Side-chain replacements in a minibinder against a Bacillales isomerase

The target was 1-(5-phosphoribosyl)-5-[(5-phosphoribosylamino)methylideneamino] imidazole-4-carboxamide isomerase, a histidine biosynthesis enzyme from Bacillales. The site consisted mostly of a long loop and its neighboring helices, faced by two helices of a 67-residue binder.

Target sequence: MIIFPAIDIRNGKCVRLRQGDYNQETIYSNSPVEMAKEWEASGAEYLHTVDLDGAKSGESNNINIIQDVAQALSIPIQVGGGIRSLEVIDKYIQAGVSRVILGTAAITDSVFLQTAVESYAEKIAVSIDARNGFIATDGWTKNSTVEAIPFIKQLESIGVKTIIYTDILKDGMMSGPNFQELDAVQQATTMNIIASGGVTTEKDVQQLKTMNLYGAIIGKALYDGSIKLQDILEGEMDAR

Starting binder: MTDEELDEAEDMIEEVELAAFGIDLYAQKLRDHGGEDAEHNIQKIIDSATLLAENIEELRKFLEENL

Computed backbone of the complex, before any changes:
């Protein structure tokens, strides 16, 4: 199972938002590149990055910052945040990003998703934010009527190879992952699943490893020191 | 409109689009799977249509107040 340390970028700084709330920001570093190098030096094999400003525009210093991160590292990075066009996807791929993560646009624009998958294949992932098993919008304040699992099965049929499943009630809350929902998602598809939200302890990571997940994104627990990256990378990862 | 009001309007549009997608998703499932889960799929179409109408009214009211 691949461990993805998370770097969320807002106004050129490394931040964490509580449950996606832009009004509940914590700043951890002024340098995303230096933070990324620290994770690589600690043994990270892949980084997860989010451009929190990209939800408002497809241009900014954050694209240049993400390029600087990708070029400073020998490990791959993935990027999400407000990606709604093939032009932006292409800019990230040309910048050296290994995987581009599509959010709401992939859900509501099937032609865009199909074209992106046809053009970039396995470099496209879809992020699914769920609340009680229903797809949630930006801001995480409302549930939809759209169940995550029926949509996940549709993504598989389109040719998507990798999804990120975030339980937004667990994200940043240090209360453990939603193992039951992650198991249900794992049973519903053969796609690579990256778990996100609520990873709090090394025990949580060991349990995710037993579920044969492709990866797990870890944010708050790594920055708070509740988990040391070296300790979870030294655990068994090849017993599956 | 302010940048904050424009962001809120975009979020409301996404909620409308997602409700409309729910209608489309569950209508396709009803067509493709026939009687299996038909009651569930029909209920999801109805719920999505109700939510769509509510989200459109919220967006209309927001635009009327801020334009």
């Amino acid at each position: 199972m691949i461990i993805f340390p998370a770097i969320d970028i807002r106004n050129g700084k490394c931040v964490r938002l509580r449950q996606g709330d832009y009004n509940q920001e914590t700043i951890y570093s002024n340098s995303p590149v230096e933070m990324a190098k620290e994770w690589e030096a600690s043994g990270a094999e892949y980084l997860h990055t989010v451009d929190l400003d990209g939800a408002k525009s497809g241009e900014s210093n954050n694209i240049n910052i993400i390029q600087d991160v990708a070029q400073a590292l020998s490990i791959p990075i993935q990027v999400g945040g407000g990606i709604r066009s093939l032009e932006v996807i292409d800019k990230y791929i040309q910048a050296g990003v290994s995987r581009v993560i599509l959010g709401t646009a992939a859900i509501t624009d099937s032609v865009f998703l199909q074209t992106a998958v046809e053009s970039y294949a396995e470099k496209i992932a879809v992020s699914i934010d769920a609340r009680n098993g229903f797809i949630a919008t930006d801001g995480w304040t409302k549930n939809s009527t759209v169940e995550a699992i029926p949509f996940i099965k549709q993504l598989e049929s389109i040719g998507v190879k990798t999804i990120i499943y975030t339980d937004i009630l667990k994200d940043g809350m240090m209360s453990g992952p939603n193992f039951q929902e992650l198991d249900a998602v794992q049973q519903a598809t053969t796609m690579n699943i990256i778990a996100s939200g609520g990873v709090t302890t090394e025990k949580d990571v060991q349990q995710l490893k037993t579920m044969n997940l492709y990866g797990a994104i870890i944010g708050k627990a790594l920055y708070d020191g509740s988990i040391k990256l070296q300790d979870i990378l030294e655990g068994e990862m090849d017993a599956r | 409109m302010t940048d904050e009001e424009l962001d809120e309007a975009e979020d409301m549009i996404e909620e409308v689009e997602l409700a409309a997608f729910g209608i489309d998703l569950y209508a396709q499932k009803l067509r493709d799977h026939g009687g299996e889960d038909a009651e569930h799929n029909i209920q999801k179409i109805i719920d999505s249509a109700t939510l769509l109408a509510e989200n459109i009214e919220e967006l209309r009211k927001f635009l009327e107040e801020n334009l």

All structures were modeled, and every verdict on binding was a prediction from scoring those models, with nothing measured. Each design was made from, and compared with, the best so far, called the parent. Replacements were always in the binder.

1. The first design put valine in place of Phe21, a first-helix residue that lay against target Ile107, Val146 and Phe151. It was predicted to bind better and became the parent. Valine kept the Val146 and Phe151 contacts, and binder Leu25 now reached Phe151 too. A smaller hydrophobic group probably let the helix settle more comfortably against this patch.

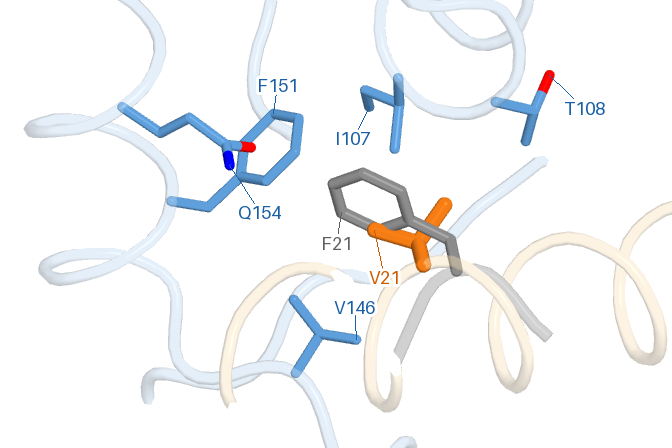
Valine (orange) in place of Phe21 (gray), with target Ile107, Val146 and Phe151 in blue. Each close-up shows one of several predicted models, with close polar atoms joined by dashes; the text counts only contacts that most of the models share.

2. Next came glycine in place of Glu14, proline in place of Leu18 and phenylalanine in place of Leu25. On the target, the glutamate had paired with Arg84, while the leucines covered Ile135, Val146, Pro150, Phe151 and Gln154. The calculation strongly disfavored this design. No reliable binding geometry emerged, so contacts could not explain why, although glycine and proline both tend to destabilize helices.

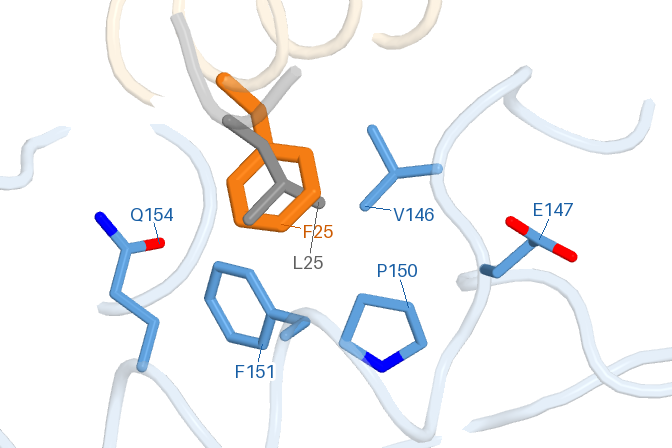
Phenylalanine in place of Leu25, with target Pro150, Phe151 and Gln154.

3. This design had glutamine in place of Glu15, lysine in place of Asp47 and phenylalanine in place of Leu51. The glutamate had rested on target Trp140, and the other two grazed Thr145. The predicted effect was negative. Glutamine hydrogen-bonded to target Thr137, and both other newcomers leaned on Thr145, added contacts that left the decline unexplained.

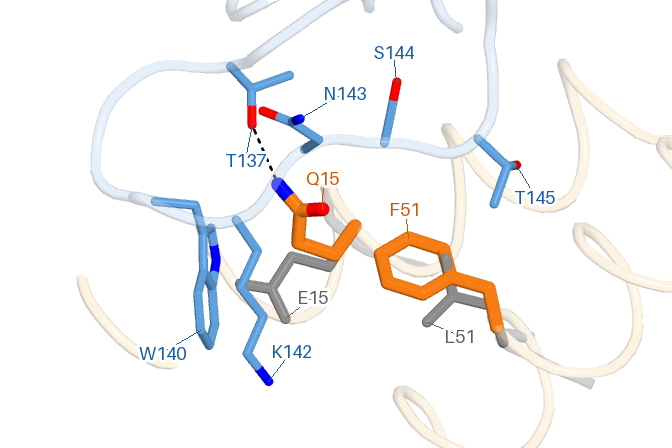
Glutamine in place of Glu15 and phenylalanine in place of Leu51, with target Thr137, Trp140 and Thr145.

4. Aspartate in place of Glu15 shortened the side chain beside target Trp140. The score was essentially unchanged, and the parent stayed. Aspartate formed a salt bridge with target Lys142 and binder Leu18 gained target Thr137, but binder Val21 lost target Val146, so the changes may have canceled.

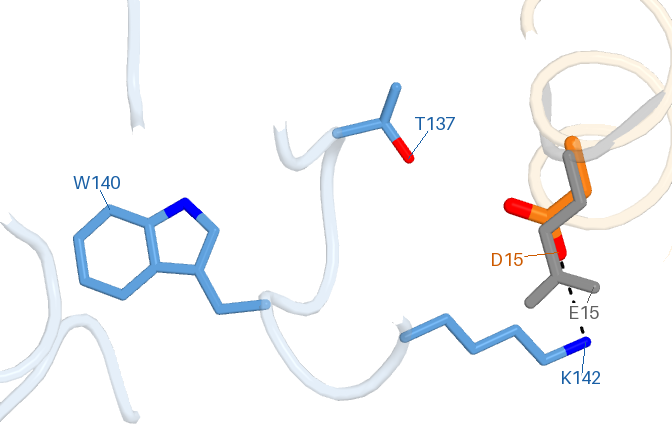
Aspartate in place of Glu15, with target Thr137, Trp140 and Lys142.

5. Leucine went in place of Asp11, leucine in place of Lys29 and methionine in place of Lys44. The aspartate had brushed target Asp138 and Gly139, and the lysines had touched Pro150 and Glu147, respectively. Superior by the score, this design became the parent. Leu11 lay against target Asp138, Leu29 only skimmed Pro150, and Met44 met Thr145, while binder Glu15 gained a salt bridge to target Lys142. Removing an acid near Asp138 may have eased repulsion, but no replacement could be credited individually.

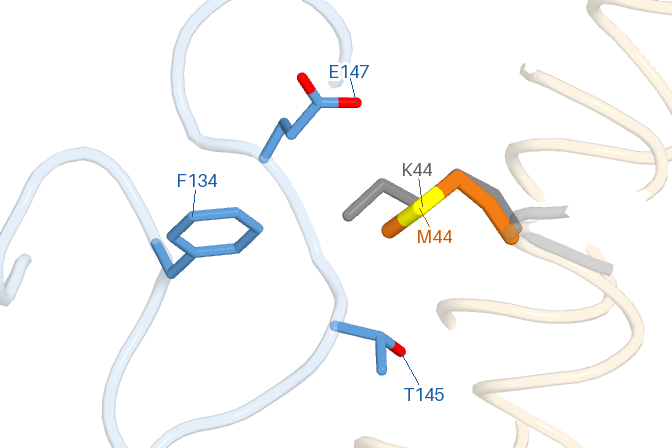
Methionine in place of Lys44, with target Phe134, Thr145 and Glu147.

6. Methionine was tried in place of Val21, which now sat against target Thr108, Val146 and Phe151. The calculation disfavored it. Methionine exchanged Thr108 for Ile107, and binder Tyr26 stopped packing against target Thr145. The longer side chain may have nudged the helix out of position.

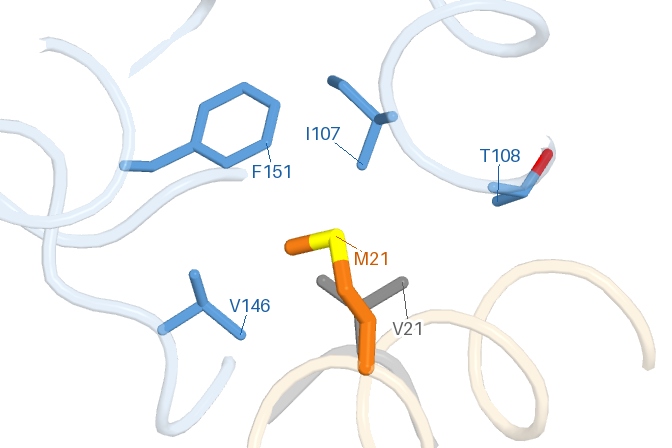
Methionine in place of Val21, with target Ile107, Thr108, Val146 and Phe151.

7. Aspartate in place of Glu15 was combined with isoleucine in place of Val21 and tyrosine in place of Leu25. The glutamate had engaged target Thr137, Thr141 and Lys142, the valine its patch around Val146, and the leucine Pro150 and Gln154. The design was predicted to bind much worse. Aspartate still reached Thr137 and Lys142, and tyrosine hydrogen-bonded to the Pro150 backbone, but isoleucine retained only Thr108. Since aspartate had been neutral in an earlier parent, the two larger residues seemed the likelier cause.

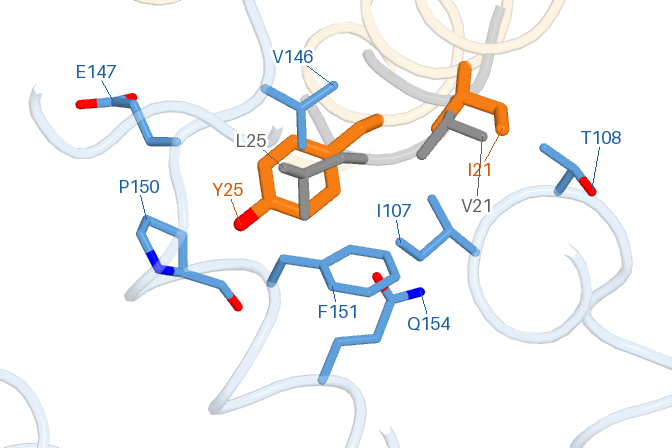
Tyrosine in place of Leu25 and isoleucine in place of Val21, with target Thr108, Pro150 and Phe151.

8. Another combination put glutamine in place of Glu15, leucine in place of Val21 and tyrosine in place of Gly22. The glutamate had paired with target Lys142, the valine had touched Thr108, Val146 and Phe151, and the glycine had just reached Thr145 and Val146. The predicted effect was strongly negative. The binder could not be placed with confidence. A ring where glycine had faced the target could have caused crowding, though this was not tested alone.

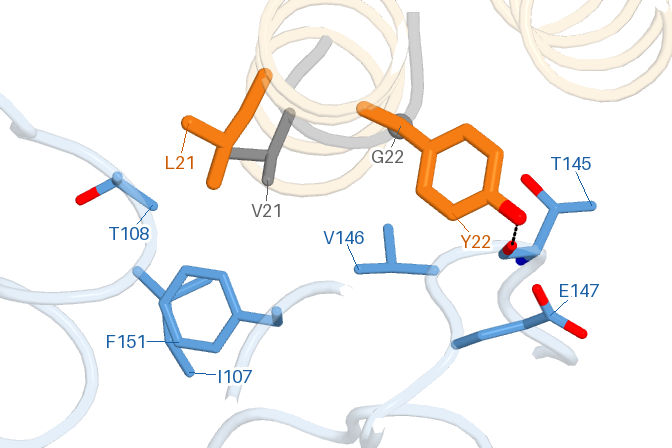
Leucine in place of Val21 and tyrosine in place of Gly22, with target Thr145, Val146 and Phe151.

9. Lysine in place of Val21 came with tyrosine in place of Leu25 and glycine in place of Asn55. The valine and leucine had covered the target surface around Phe151, and the asparagine had grazed Lys142. By the score, the result was far inferior. Lysine hydrogen-bonded to target Ser110, tyrosine touched Pro150, and glycine had no lasting partner. Binder Leu11, Leu18 and Tyr26 all lost packing, perhaps partly because a charge had entered a hydrophobic patch.

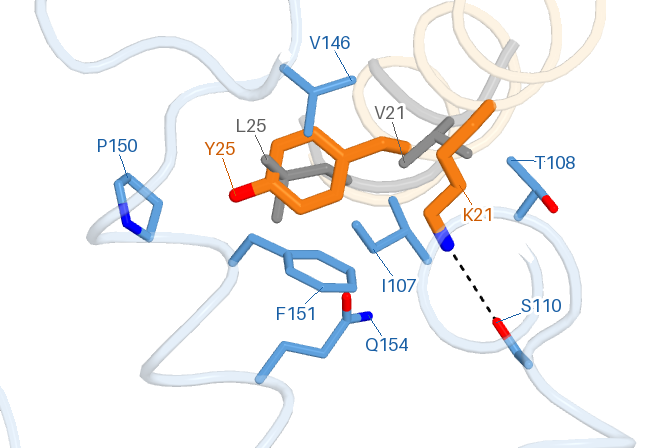
Lysine in place of Val21 and tyrosine in place of Leu25, with target Ser110, Pro150 and Phe151.

10. Three starting residues returned: aspartate in place of Leu11, phenylalanine in place of Val21 and lysine in place of Leu29. The outgoing residues had touched target Asp138, the Val146 patch and, faintly, Pro150. Predicted binding was much worse. Aspartate hardly reached Asp138, lysine regained Pro150, and phenylalanine spread to Ile107 and Gln154. Binder Leu25 lost target Pro150 and Gln154, suggesting that the ring displaced its neighbor.

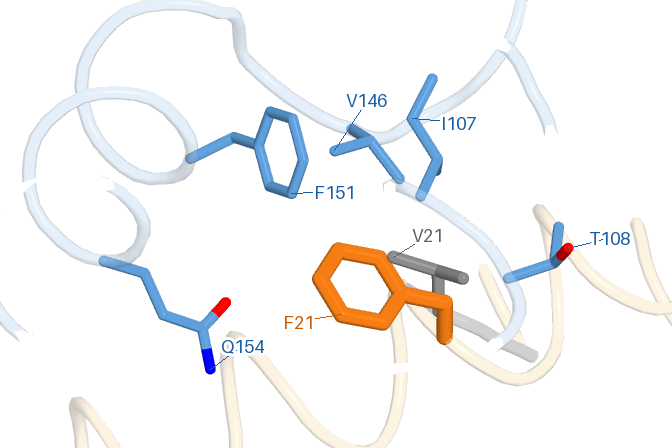
Phenylalanine in place of Val21, with target Ile107, Phe151 and Gln154.

11. This design used glutamate in place of Asp7, aspartate in place of Glu14 and aspartate in place of Met44. In that order, the old residues had brushed target Lys56, paired with Arg84 and rested on Thr145. It was heavily disfavored by the calculation. Glu7 had no stable contact, and Asp14 kept the salt bridge. Asp44 sat near target Glu147, which lost packing from binder Tyr26 and its hydrogen bond with binder His40. Repulsion between those acids plausibly contributed.

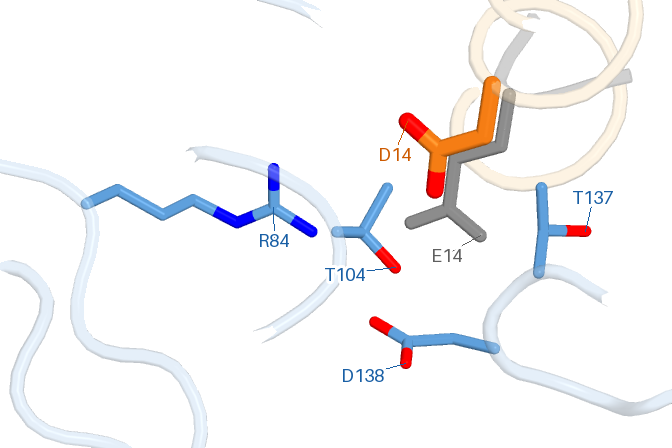
Aspartate in place of Glu14, with target Arg84, Thr104, Thr137 and Asp138.

12. Valine in place of Leu11 trimmed the side chain lying against target Asp138. The predicted effect was about neutral, and leucine was retained. Valine touched target Gly139 instead, suggesting that the exact packing here mattered little.

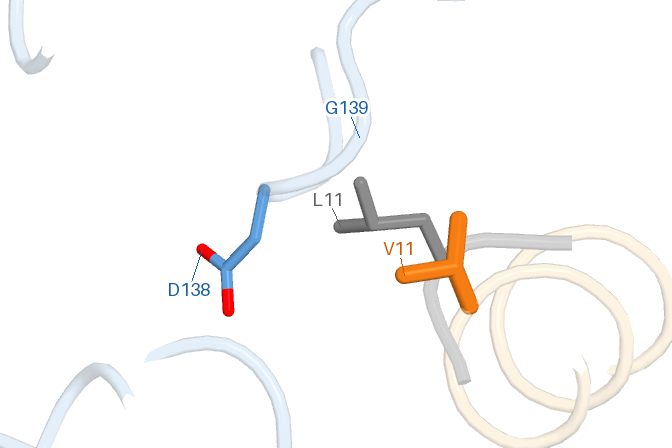
Valine in place of Leu11, with target Asp138 and Gly139.

13. Tryptophan was put in place of Val21, the neighbor of target Thr108, Val146 and Phe151. This design was far inferior by the score. The ring reached Gln154 but gave up Thr108, while binder Glu15 and Tyr26 lost packing against the target loop. As with methionine, extra bulk appeared to disturb contacts elsewhere.

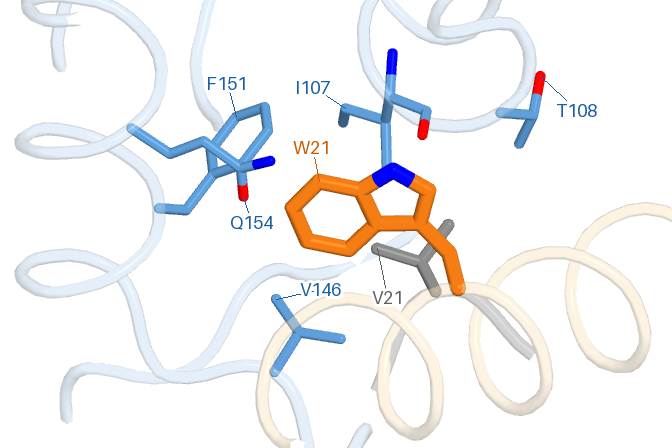
Tryptophan in place of Val21, with target Thr108, Val146, Phe151 and Gln154.

14. Valine in place of Leu11 was joined by glutamine in place of Ser48 and phenylalanine in place of Leu51. The leucines had touched target Asp138 and Ser144, and the serine had hydrogen-bonded to Thr145. The design was predicted to bind worse. Valine and phenylalanine made only glancing contacts. Glutamine bonded to both the side chain and backbone of Thr145, while binder Tyr26 lost its bond to that backbone, possibly through competition.

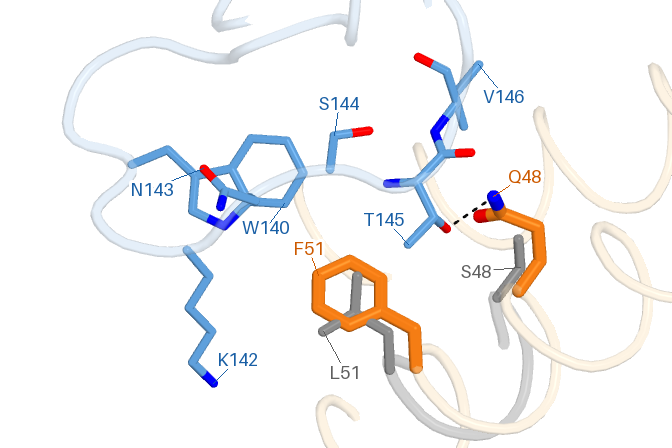
Glutamine in place of Ser48 and phenylalanine in place of Leu51, with target Lys142, Ser144 and Thr145.

15. Lysine in place of Leu11 brought a positive charge to the position touching target Asp138. The calculation showed no real preference, so the parent remained. Lysine made no persistent target contact, suggesting that a nearby opposite charge was not enough to hold it in a salt bridge.

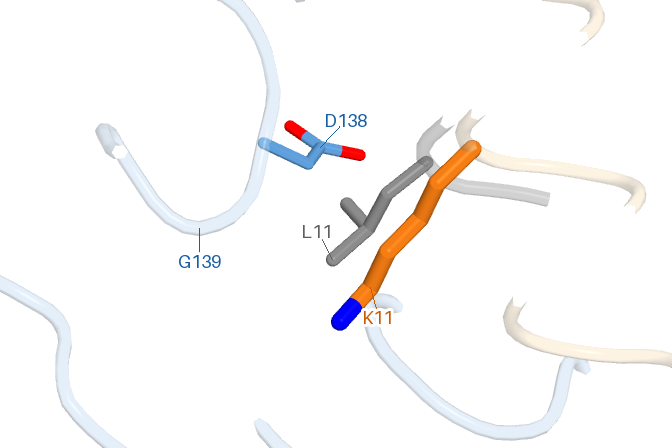
Lysine in place of Leu11, with target Asp138 and Gly139.

The best overall was design 5, carrying Leu11, Val21, Leu29 and Met44. It was predicted to bind far better than the starting binder, with a confidently modeled interface.

Final binder: MTDEELDEAELMIEEVELAAVGIDLYAQLLRDHGGEDAEHNIQMIIDSATLLAENIEELRKFLEENL

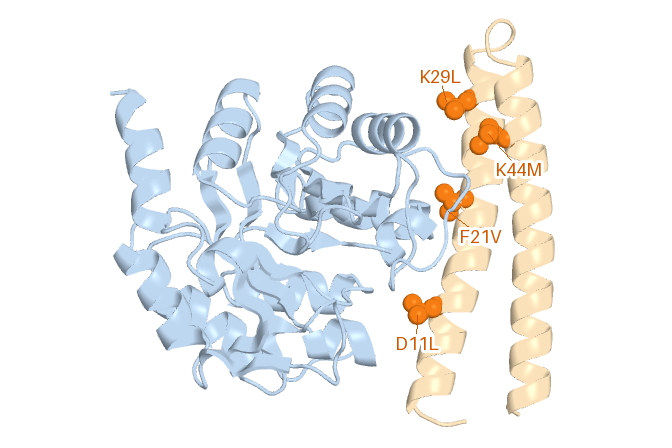
The final complex, with the target pale blue, the binder pale orange and side chains that differ from the start as orange spheres.

The predictions favored a compact hydrophobic center on the binder's first helix: Leu18 against target Ile135 and Val146, Val21 against target Val146 and Phe151, and Leu25 against target Pro150 and Gln154. The clearest preference was at position 21, where valine outscored phenylalanine, methionine and tryptophan in single replacements.

Around that center, the favored model paired binder Glu14 with target Arg84, and binder Glu15 and Glu58 with target Lys142. Binder Tyr26, His40 and Ser48 supplied hydrogen bonds to the target's Thr145 to Glu147 stretch, with uncharged binder Met44 alongside. Position 11 accepted leucine, valine or lysine, and position 15 tolerated either acid.

The calculation disfavored bulk at position 21. On the weaker evidence of combined replacements, it also argued against helix-breaking residues at 14 and 18, aromatic rings at 22, 25 and 51, a longer side chain at 48, and an acid facing target Glu147.